A binder for this site has to satisfy two kinds of chemistry at once. The surface, built from loops and stretches of strand, mixes aromatic and aliphatic side chains that gain from being covered with charged and polar groups that need partners if they lose their water. The target is putative F-box protein PP2-B12 isoform X2 from Caesalpinioideae, or possibly one domain of it, and the binder is a nanobody. All structures and binding changes here come from computation, not measurement.

Target sequence: MASHDGQHKVTSSSNAHWKGDGTYEGDLEFSGLFRVPVRALNIVWGNDPRFWQFMYLKDDESRLIGFNQCALLVQVNWIEVTGKIPLSLLYRASSPTRYEIYYVVKFRVDAFGWHSAPIKFKVRLNNNNNNNNNGKEEEEEEEESEYEKSIIFEAYRKKQEEWHEIPGGEFSVSKKEGFVEFGMFEVESAWWKGNMVLAGVKIKAIV

Starting nanobody: EVQLVESGGGLVQAGGSLRLSCVASGIDVEDSNLAWYRQPPGNERDWVATIGQSIKKYADSVKGRFTVSRDNAKNTLYLQMNSLEPEDTATYYCWDYPNEIWGQGTLVTVSS

Co-folded model of the target and the binder:
């Protein structure tokens, strides 16, 4: 069966990471809610079933939380989940609109590792419309963020098998041009953590 | 088999610069999440810098002086160290997150 010994893969492009598919759902004019399904997020190791596994939600769960798929974080010692939304989809001409970002997660009964590693949330507004970096140098230096906060998930983990909306960002939109980029990270430790289920991200307009 | 080989260490005067290299085999550096650690004499290993797919992070003690980067064509991770201080004296290791693999290390000595 497959052996990868002795092969140096210096060619570009990896199948290990899930790249978001660009799907978005919502009607900000009437509901004030914009949904980013899990498959629209970039998930490092998301194509490696040792670390993440995509699944369909049962109909009753799907109706409850507004998503039809989720990703099980099986186990990782690296969390890097990001999203990127054009501001044109969030802009309202009548007034600047403030938004809050919520990550929709559930912890299985056997969830582990959430007790000590802070999970960092970041939000950045990018006003540049030309594909930033042309796909090069995506590992940017630390930049000023609209929002940066760390929390420990253990309080949520203790409420097992319930869906949570974890607050993970705030930002305001005053123009159409550019993107909002947001993410959930844990990249500073070697702690293994797992059995969290991620369904997506909700972006809620706050008047 | 995954292997990481560090090089580029040596003796350098305080205020100087040095670039460390970590050549990888068995993994693609482009798709990997990698870190630099260091072990000062008589101490435990300390985290120095991390490079992921969309993010770089640095320990407070090196922020602004050290830069982590990749050369995907050479399958190599770099650590550029500027404004070196005697407290930076350590054996420097690279680390691959999912495989939990260390290199053998390269010694950096910063003299006053």
């Amino acid at each position: 069966m497959a052996s990868h010994d002795g092969q140096h893969k210096v060619t570009s492009s990896s199948n290990a990471h899930w790249k978001g598919d660009g799907t978005y759902e919502g009607d900000l004019e009437f509901s004030g809610l914009f949904r980013v399904p899990v498959r629209a997020l970039n998930i490092v190791w998301g194509n490696d079933p040792r670390f993440w596994q995509f699944m369909y939600l049962k109909d009753d769960e799907s109706r409850l939380i507004g998503f039809n798929q989720c990703a099980l974080l099986v186990q990782v010692n690296w969390i890097e989940v990001t999203g990127k939304i054009p501001l044109s989809l969030l802009y309202r001409a009548s007034s600047p609109t403030r938004y809050e970002i919520y990550y929709v997660v559930k912890f299985r009964v056997d969830a582990f590792g959430w007790h000590s590693a802070p999970i960092k949330f970041k939000v950045r507004l990018n006003n540049n419309n030309n594909n930033n970096n042309n796909g090069k140098e995506e590992e940017e230096e630390e930049e000023e963020s609209e929002y940066e906060k760390s929390i420990i998930f253990e309080a949520y983990r203790k409420k097992q098998e319930e869906w949570h909306e974890i607050p993970g960002g705030e930002f305001s939109v005053s123009k159409k041009e550019g993107f909002v980029e947001f993410g959930m990270f844990e990249v500073e430790s070697a702690w293994w953590k797992g059995n969290m289920v991620l369904a997506g991200v909700k972006i809620k307009a706050i008047v | 088999e995954v292997q990481l080989v560090e090089s580029g260490g040596g003796l350098v005067q305080a205020g100087g610069s040095l670039r460390l290299s970590c050549v990888a085999s068995g993994i693609d550096v482009e798709d990997s999440n990698l870190a630099w650690y260091r072990q000062p004499p008589g101490n435990e290993r300390d985290w120095v810098a991390t490079i992921g797919q969309s993010i770089k992070k640095y320990a407070d003690s090196v922020k602004g002086r050290f830069t982590v980067s990749r050369d995907n064509a050479k399958n190599t991770l770099y650590l550029q160290m500027n404004s070196l201080e005697p407290e930076d004296t350590a054996t420097y290791y690279c680390w691959d997150y999912p495989n939990e693999i260390w290199g053998q290390g390269t010694l950096v000595t910063v003299s006053s």

Residues are numbered sequentially along each chain, without an antibody numbering scheme. Edits are always to the binder, and each candidate is made from the running best and compared with it.

## Candidate 1: P98→A

What does P98→A, in CDR3, do to the starting design?

Result: Predicted binding is much stronger, and this becomes the running best. P98 lies against the target's W45 and F51. Alanine keeps only the W45 contact, while the binder's D31 picks up target A16. These contacts alone hardly explain so large a gain. Removing the proline ring may let CDR3 settle more comfortably beside the aromatic side chains.

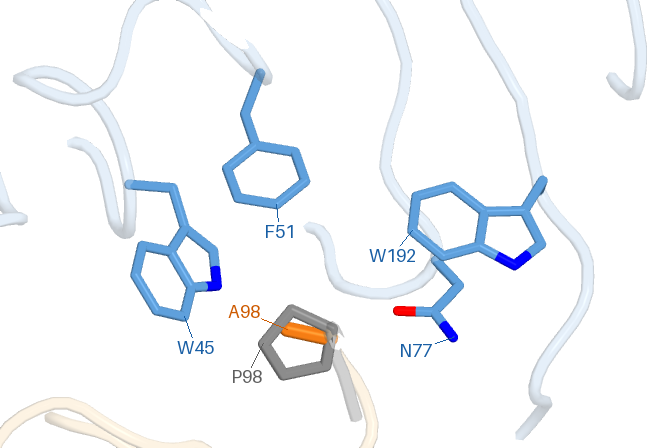
P98→A near target W45, F51, N77 and W192, with the old side chain in gray, the new one in orange and target residues in blue. Dashes in these pictures mark polar contacts in a single prediction; the text counts only contacts that most of the models share.

## Candidate 2: I55→S

How does the CDR2 edit I55→S fare?

Result: The modelled interface deteriorates, so I55 stays. Isoleucine rests on the target's W78 and F185, whereas serine touches V187 and hydrogen bonds to E80. The binder shifts: its I27 and D28 reach target S14 and N15, but D31 loses A16 and H17, and N33 leaves W78. The new hydrogen bonds apparently do not repay the lost nonpolar packing.

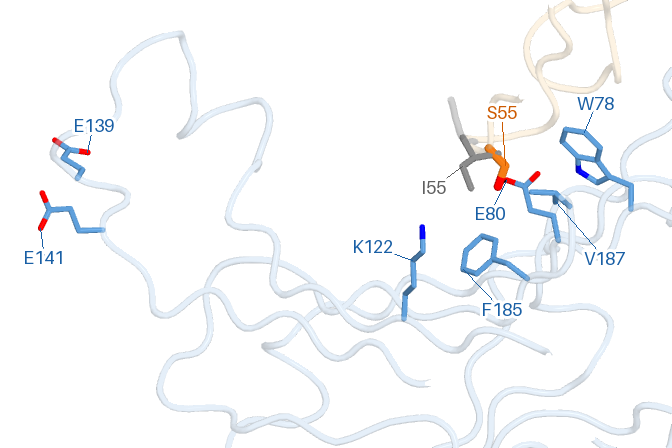
I55→S with target W78, E80, F185 and V187.

## Candidate 3: Y97→N

What follows from Y97→N in CDR3?

Result: The edit is computed to be strongly unfavorable and is dropped. Y97 packs against target W78 and makes a backbone hydrogen bond to N77. Asparagine keeps both and adds another hydrogen bond to N77, though the binder's D31 loses target A16. A small amide probably covers tryptophan much less effectively than a broad aromatic ring does.

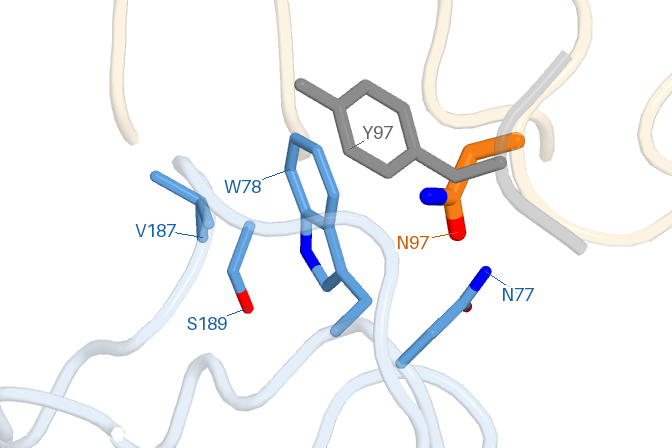
Y97→N beside target N77 and W78.

## Candidate 4: N33→P

What is the effect of N33→P in CDR1?

Result: The modelled interface improves, and P33 joins A98 in the running best. Asparagine packs only on target W78, while proline also reaches V44 and W45. As the pose adjusts, the binder's Y97 gains W45 and A98 gains F51, although D31 loses its backbone hydrogen bond to H17. A compact nonpolar ring seems to suit this hydrophobic patch better than an amide.

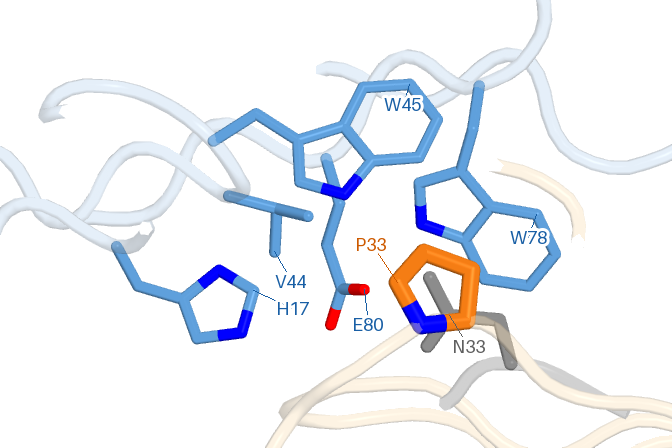
N33→P among target V44, W45 and W78.

## Candidate 5: P33→L

How does P33→L, at the same CDR1 position, compare?

Result: Predicted binding is far weaker, and proline is retained. P33 nestles against target V44, W45 and W78, but the leucine variant cannot be placed with confidence, so its contacts are unknown. Nonpolar character alone appears insufficient. Leucine may project too far, or the loop may need proline's backbone restraint.

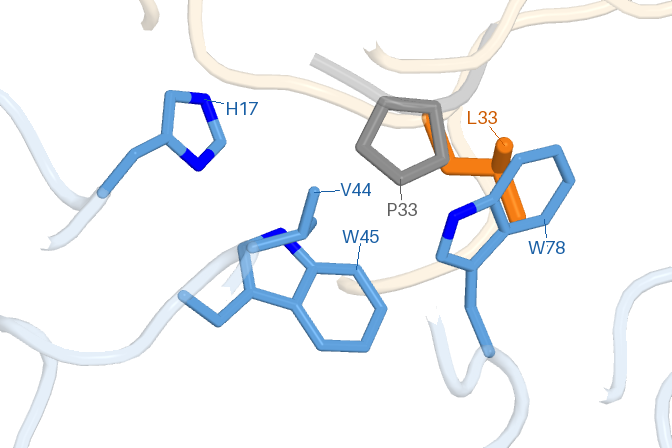
P33→L laid onto the earlier design's pose, with target V44, W45 and W78.

## Candidate 6: G52→L

What happens with G52→L in CDR2?

Result: This edit is computed to be highly unfavorable, so G52 remains. Glycine only grazes target W78 and E80, and with leucine no reliable binding arrangement emerges. Light contact need not mean spare room: glycine may allow a close approach or a backbone shape that leucine prevents.

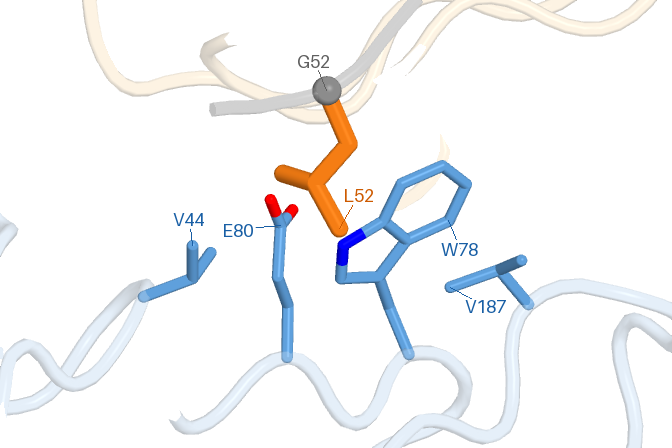
G52→L laid onto the earlier design's pose, near target V44, W78, E80 and V187.

## Candidate 7: N99→Q

Does N99→Q in CDR3 change the prediction?

Result: Predicted binding is essentially unchanged, and the running best keeps N99. Asparagine hydrogen bonds to the target's R50, which the longer glutamine merely brushes. That bond probably contributes little, as is common where water can replace a polar partner.

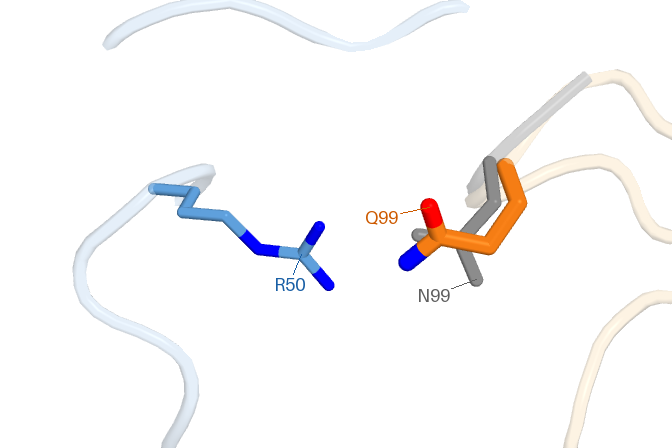
N99→Q beside target R50.

## Candidate 8: A98→F

What does A98→F do in CDR3?

Result: The modelled interface deteriorates sharply, and alanine stays. Both residues pack on target W45 and F51, but with phenylalanine the binder moves. Its D31 gains a backbone hydrogen bond to W45, while P33 loses target V44. The large ring may wedge the binder away from a better fit, despite having aromatic neighbors.

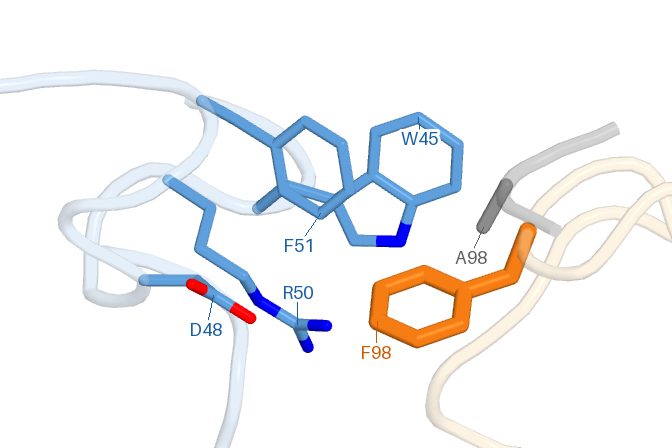
A98→F with target W45, D48, R50 and F51.

## Candidate 9: I55→K and Y97→L

How do I55→K in CDR2 and Y97→L in CDR3 fare together?

Result: Predicted binding is much weaker, and neither edit is kept. In the running best, I55 touches target W78 and V187, while Y97 lies against W45, N77 and W78 and makes its backbone hydrogen bond to N77. The variant has no dependable pose. Adding charge at a nonpolar contact and removing an aromatic ring could each hurt, but their effects cannot be separated.

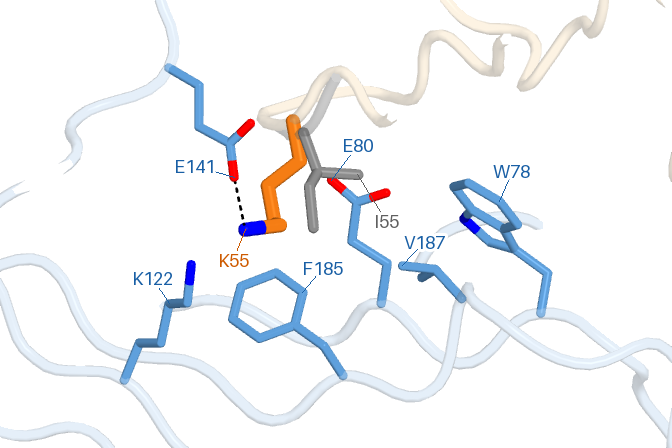
I55→K, one edit of the pair, with target W78, E80, F185 and V187.

## Candidate 10: P33→R and Q53→L

What comes of pairing P33→R in CDR1 with Q53→L in CDR2?

Result: The pair is computed to be very unfavorable and is discarded. P33 sits against target V44, W45 and W78, and Q53 packs on V44 with a backbone hydrogen bond to E80. How the variant would dock is uncertain. A long, charged arginine looks ill suited to proline's place, but the leucine edit may contribute too.

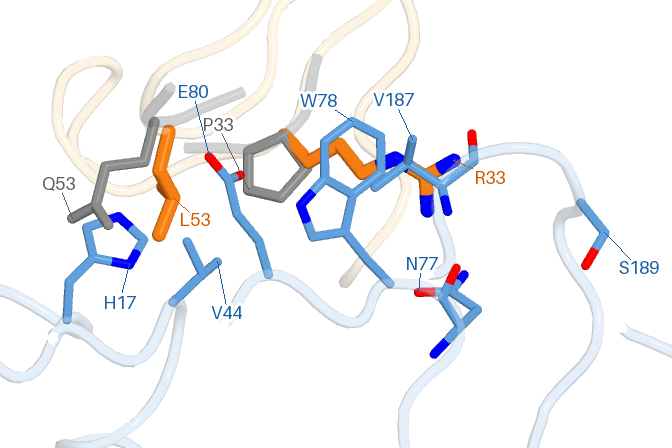
P33→R and Q53→L laid onto the earlier design's pose, with target H17, V44, W78 and E80.

## Candidate 11: K56→N and A98→M

What is the outcome of K56→N in CDR2 with A98→M in CDR3?

Result: The modelled interface deteriorates greatly, leaving the running best as it is. K56 forms a salt bridge with target E140, and A98 contacts W45 and F51. No trustworthy pose is found for the variant. Asparagine gives up the positive charge and methionine adds bulk, so either or both could be responsible.

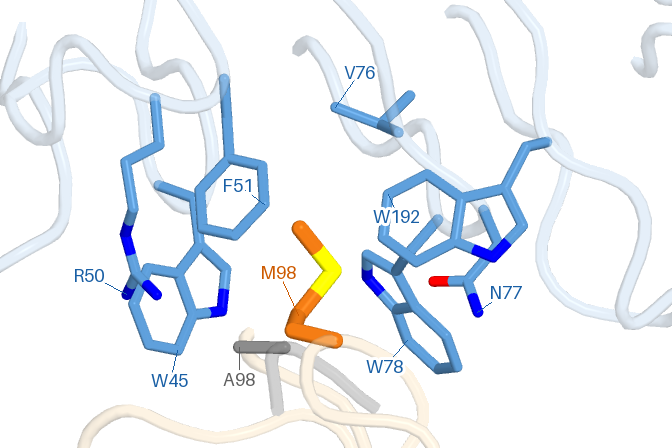
A98→M, one edit of the pair, with target W45, R50, F51 and W192.

## Candidate 12: T50→R and K57→S

What do T50→R and K57→S, both in CDR2, do together?

Result: Predicted binding is stronger, and both edits enter the running best. T50 packs on target W78. In a shifted pose, the binder's new R50 keeps that contact, extends to V187 and hydrogen bonds to the V187 backbone. K57 packs and forms a salt bridge with target E188 but also lies near the like-charged K120, whereas serine makes no lasting contact. The gain may come from arginine's reach, relief of repulsion, or both.

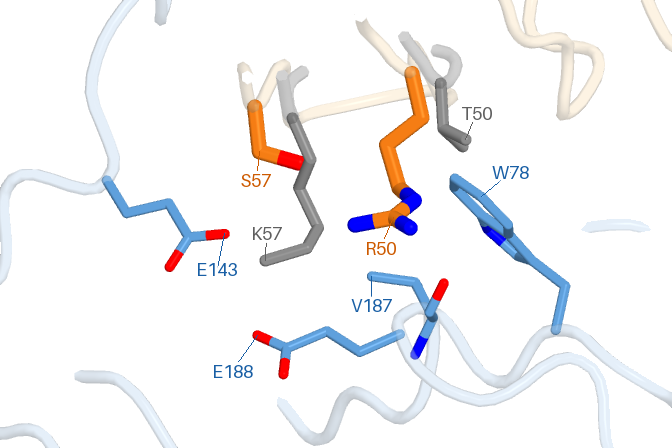
T50→R and K57→S with target W78, E143, V187 and E188.

## Candidate 13: S54→P

How does S54→P in CDR2 turn out?

Result: The edit is computed to be severely unfavorable, so serine stays. S54 hydrogen bonds to target E80 through both backbone and side chain, while the proline variant cannot be confidently positioned. Proline has neither a backbone NH nor a hydroxyl to offer a carboxylate, and it may also distort the loop.

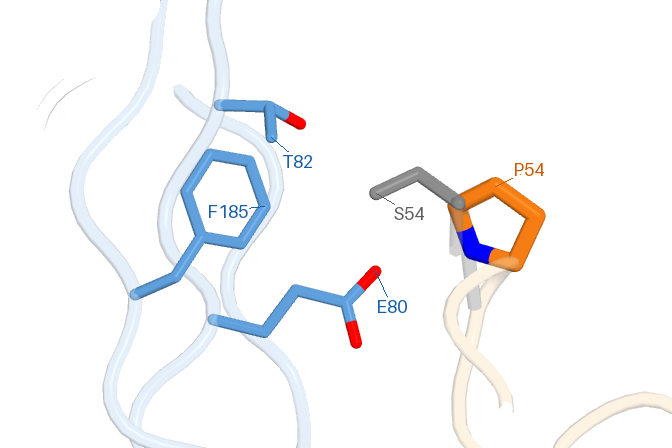
S54→P near target E80, T82 and F185.

## Candidate 14: D31→A

What difference does D31→A make in CDR1?

Result: The modelled interface holds about level, and D31 is kept. Aspartate packs on target H17 and forms a salt bridge with K19, whereas alanine touches A16. The pose shifts, and the binder's E30 and S32 lose hydrogen bonds to H17 while Q53 gains packing there. These polar contacts seem replaceable.

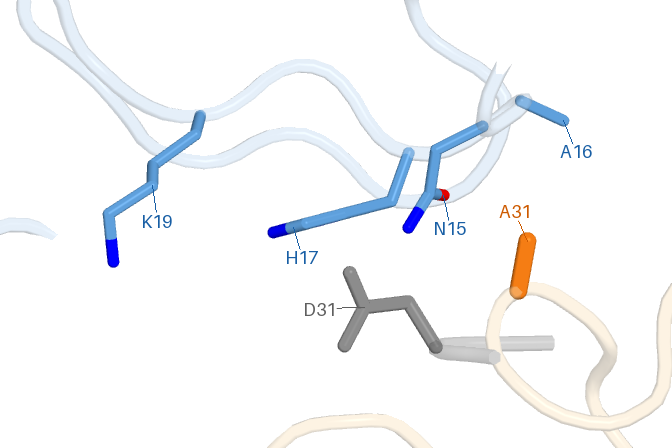
D31→A with target N15, A16, H17 and K19.

## Candidate 15: A98→I

What does the CDR3 edit A98→I bring?

Result: Predicted binding is weaker, and A98 remains. Isoleucine touches the same target residues, W45 and F51, but the binder repositions. Its E30 and S32 lose their hydrogen bonds to target H17, and D31 trades the K19 salt bridge for a backbone hydrogen bond to H17. Binder R50 and Q53 gain packing on E188 and H17, respectively. As with phenylalanine, extra bulk probably disturbs the overall fit.

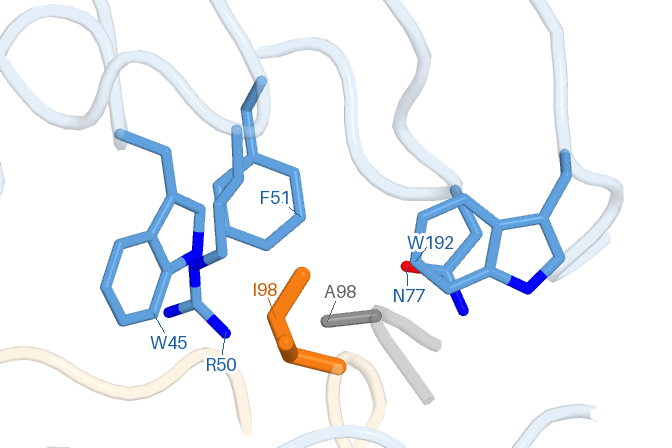
A98→I with target W45, R50, F51 and W192.

## The overall best design

The best design is candidate 12, carrying N33→P, T50→R, K57→S and P98→A. Its interface is modelled with confidence, and its predicted binding is much stronger than the starting design's.

Final sequence: EVQLVESGGGLVQAGGSLRLSCVASGIDVEDSPLAWYRQPPGNERDWVARIGQSIKSYADSVKGRFTVSRDNAKNTLYLQMNSLEPEDTATYYCWDYANEIWGQGTLVTVSS

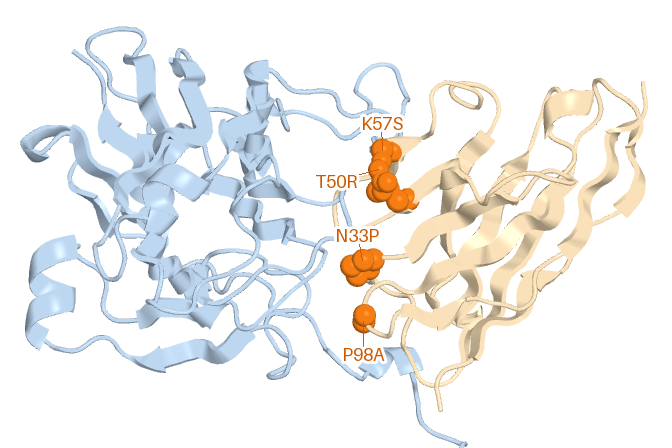
The whole final complex, with the target in pale blue, the binder in pale orange and side chains that differ from the start as orange spheres.

## What this target wants

The predictions favor close, well-sized packing around the target's V44, W45, F51 and W78, continuing to F185 and V187. On the binder, they favor compact proline at 33, nonpolar isoleucine at 55, aromatic tyrosine at 97 and small alanine at 98. In CDR2 they favor glycine at 52 and a hydrogen bond donor at 54, facing target E80. Arginine at 50 and serine at 57 are favored as a pair.

The binder's D31 and N99 each tolerate the substitution tried, suggesting that their polar contacts matter less. E100 contacts target W192, but its importance is untested.

The predictions argue against extra bulk at 33, 52 or 98, proline at 54, and small polar replacements at 55 or 97, even when these add hydrogen bonds.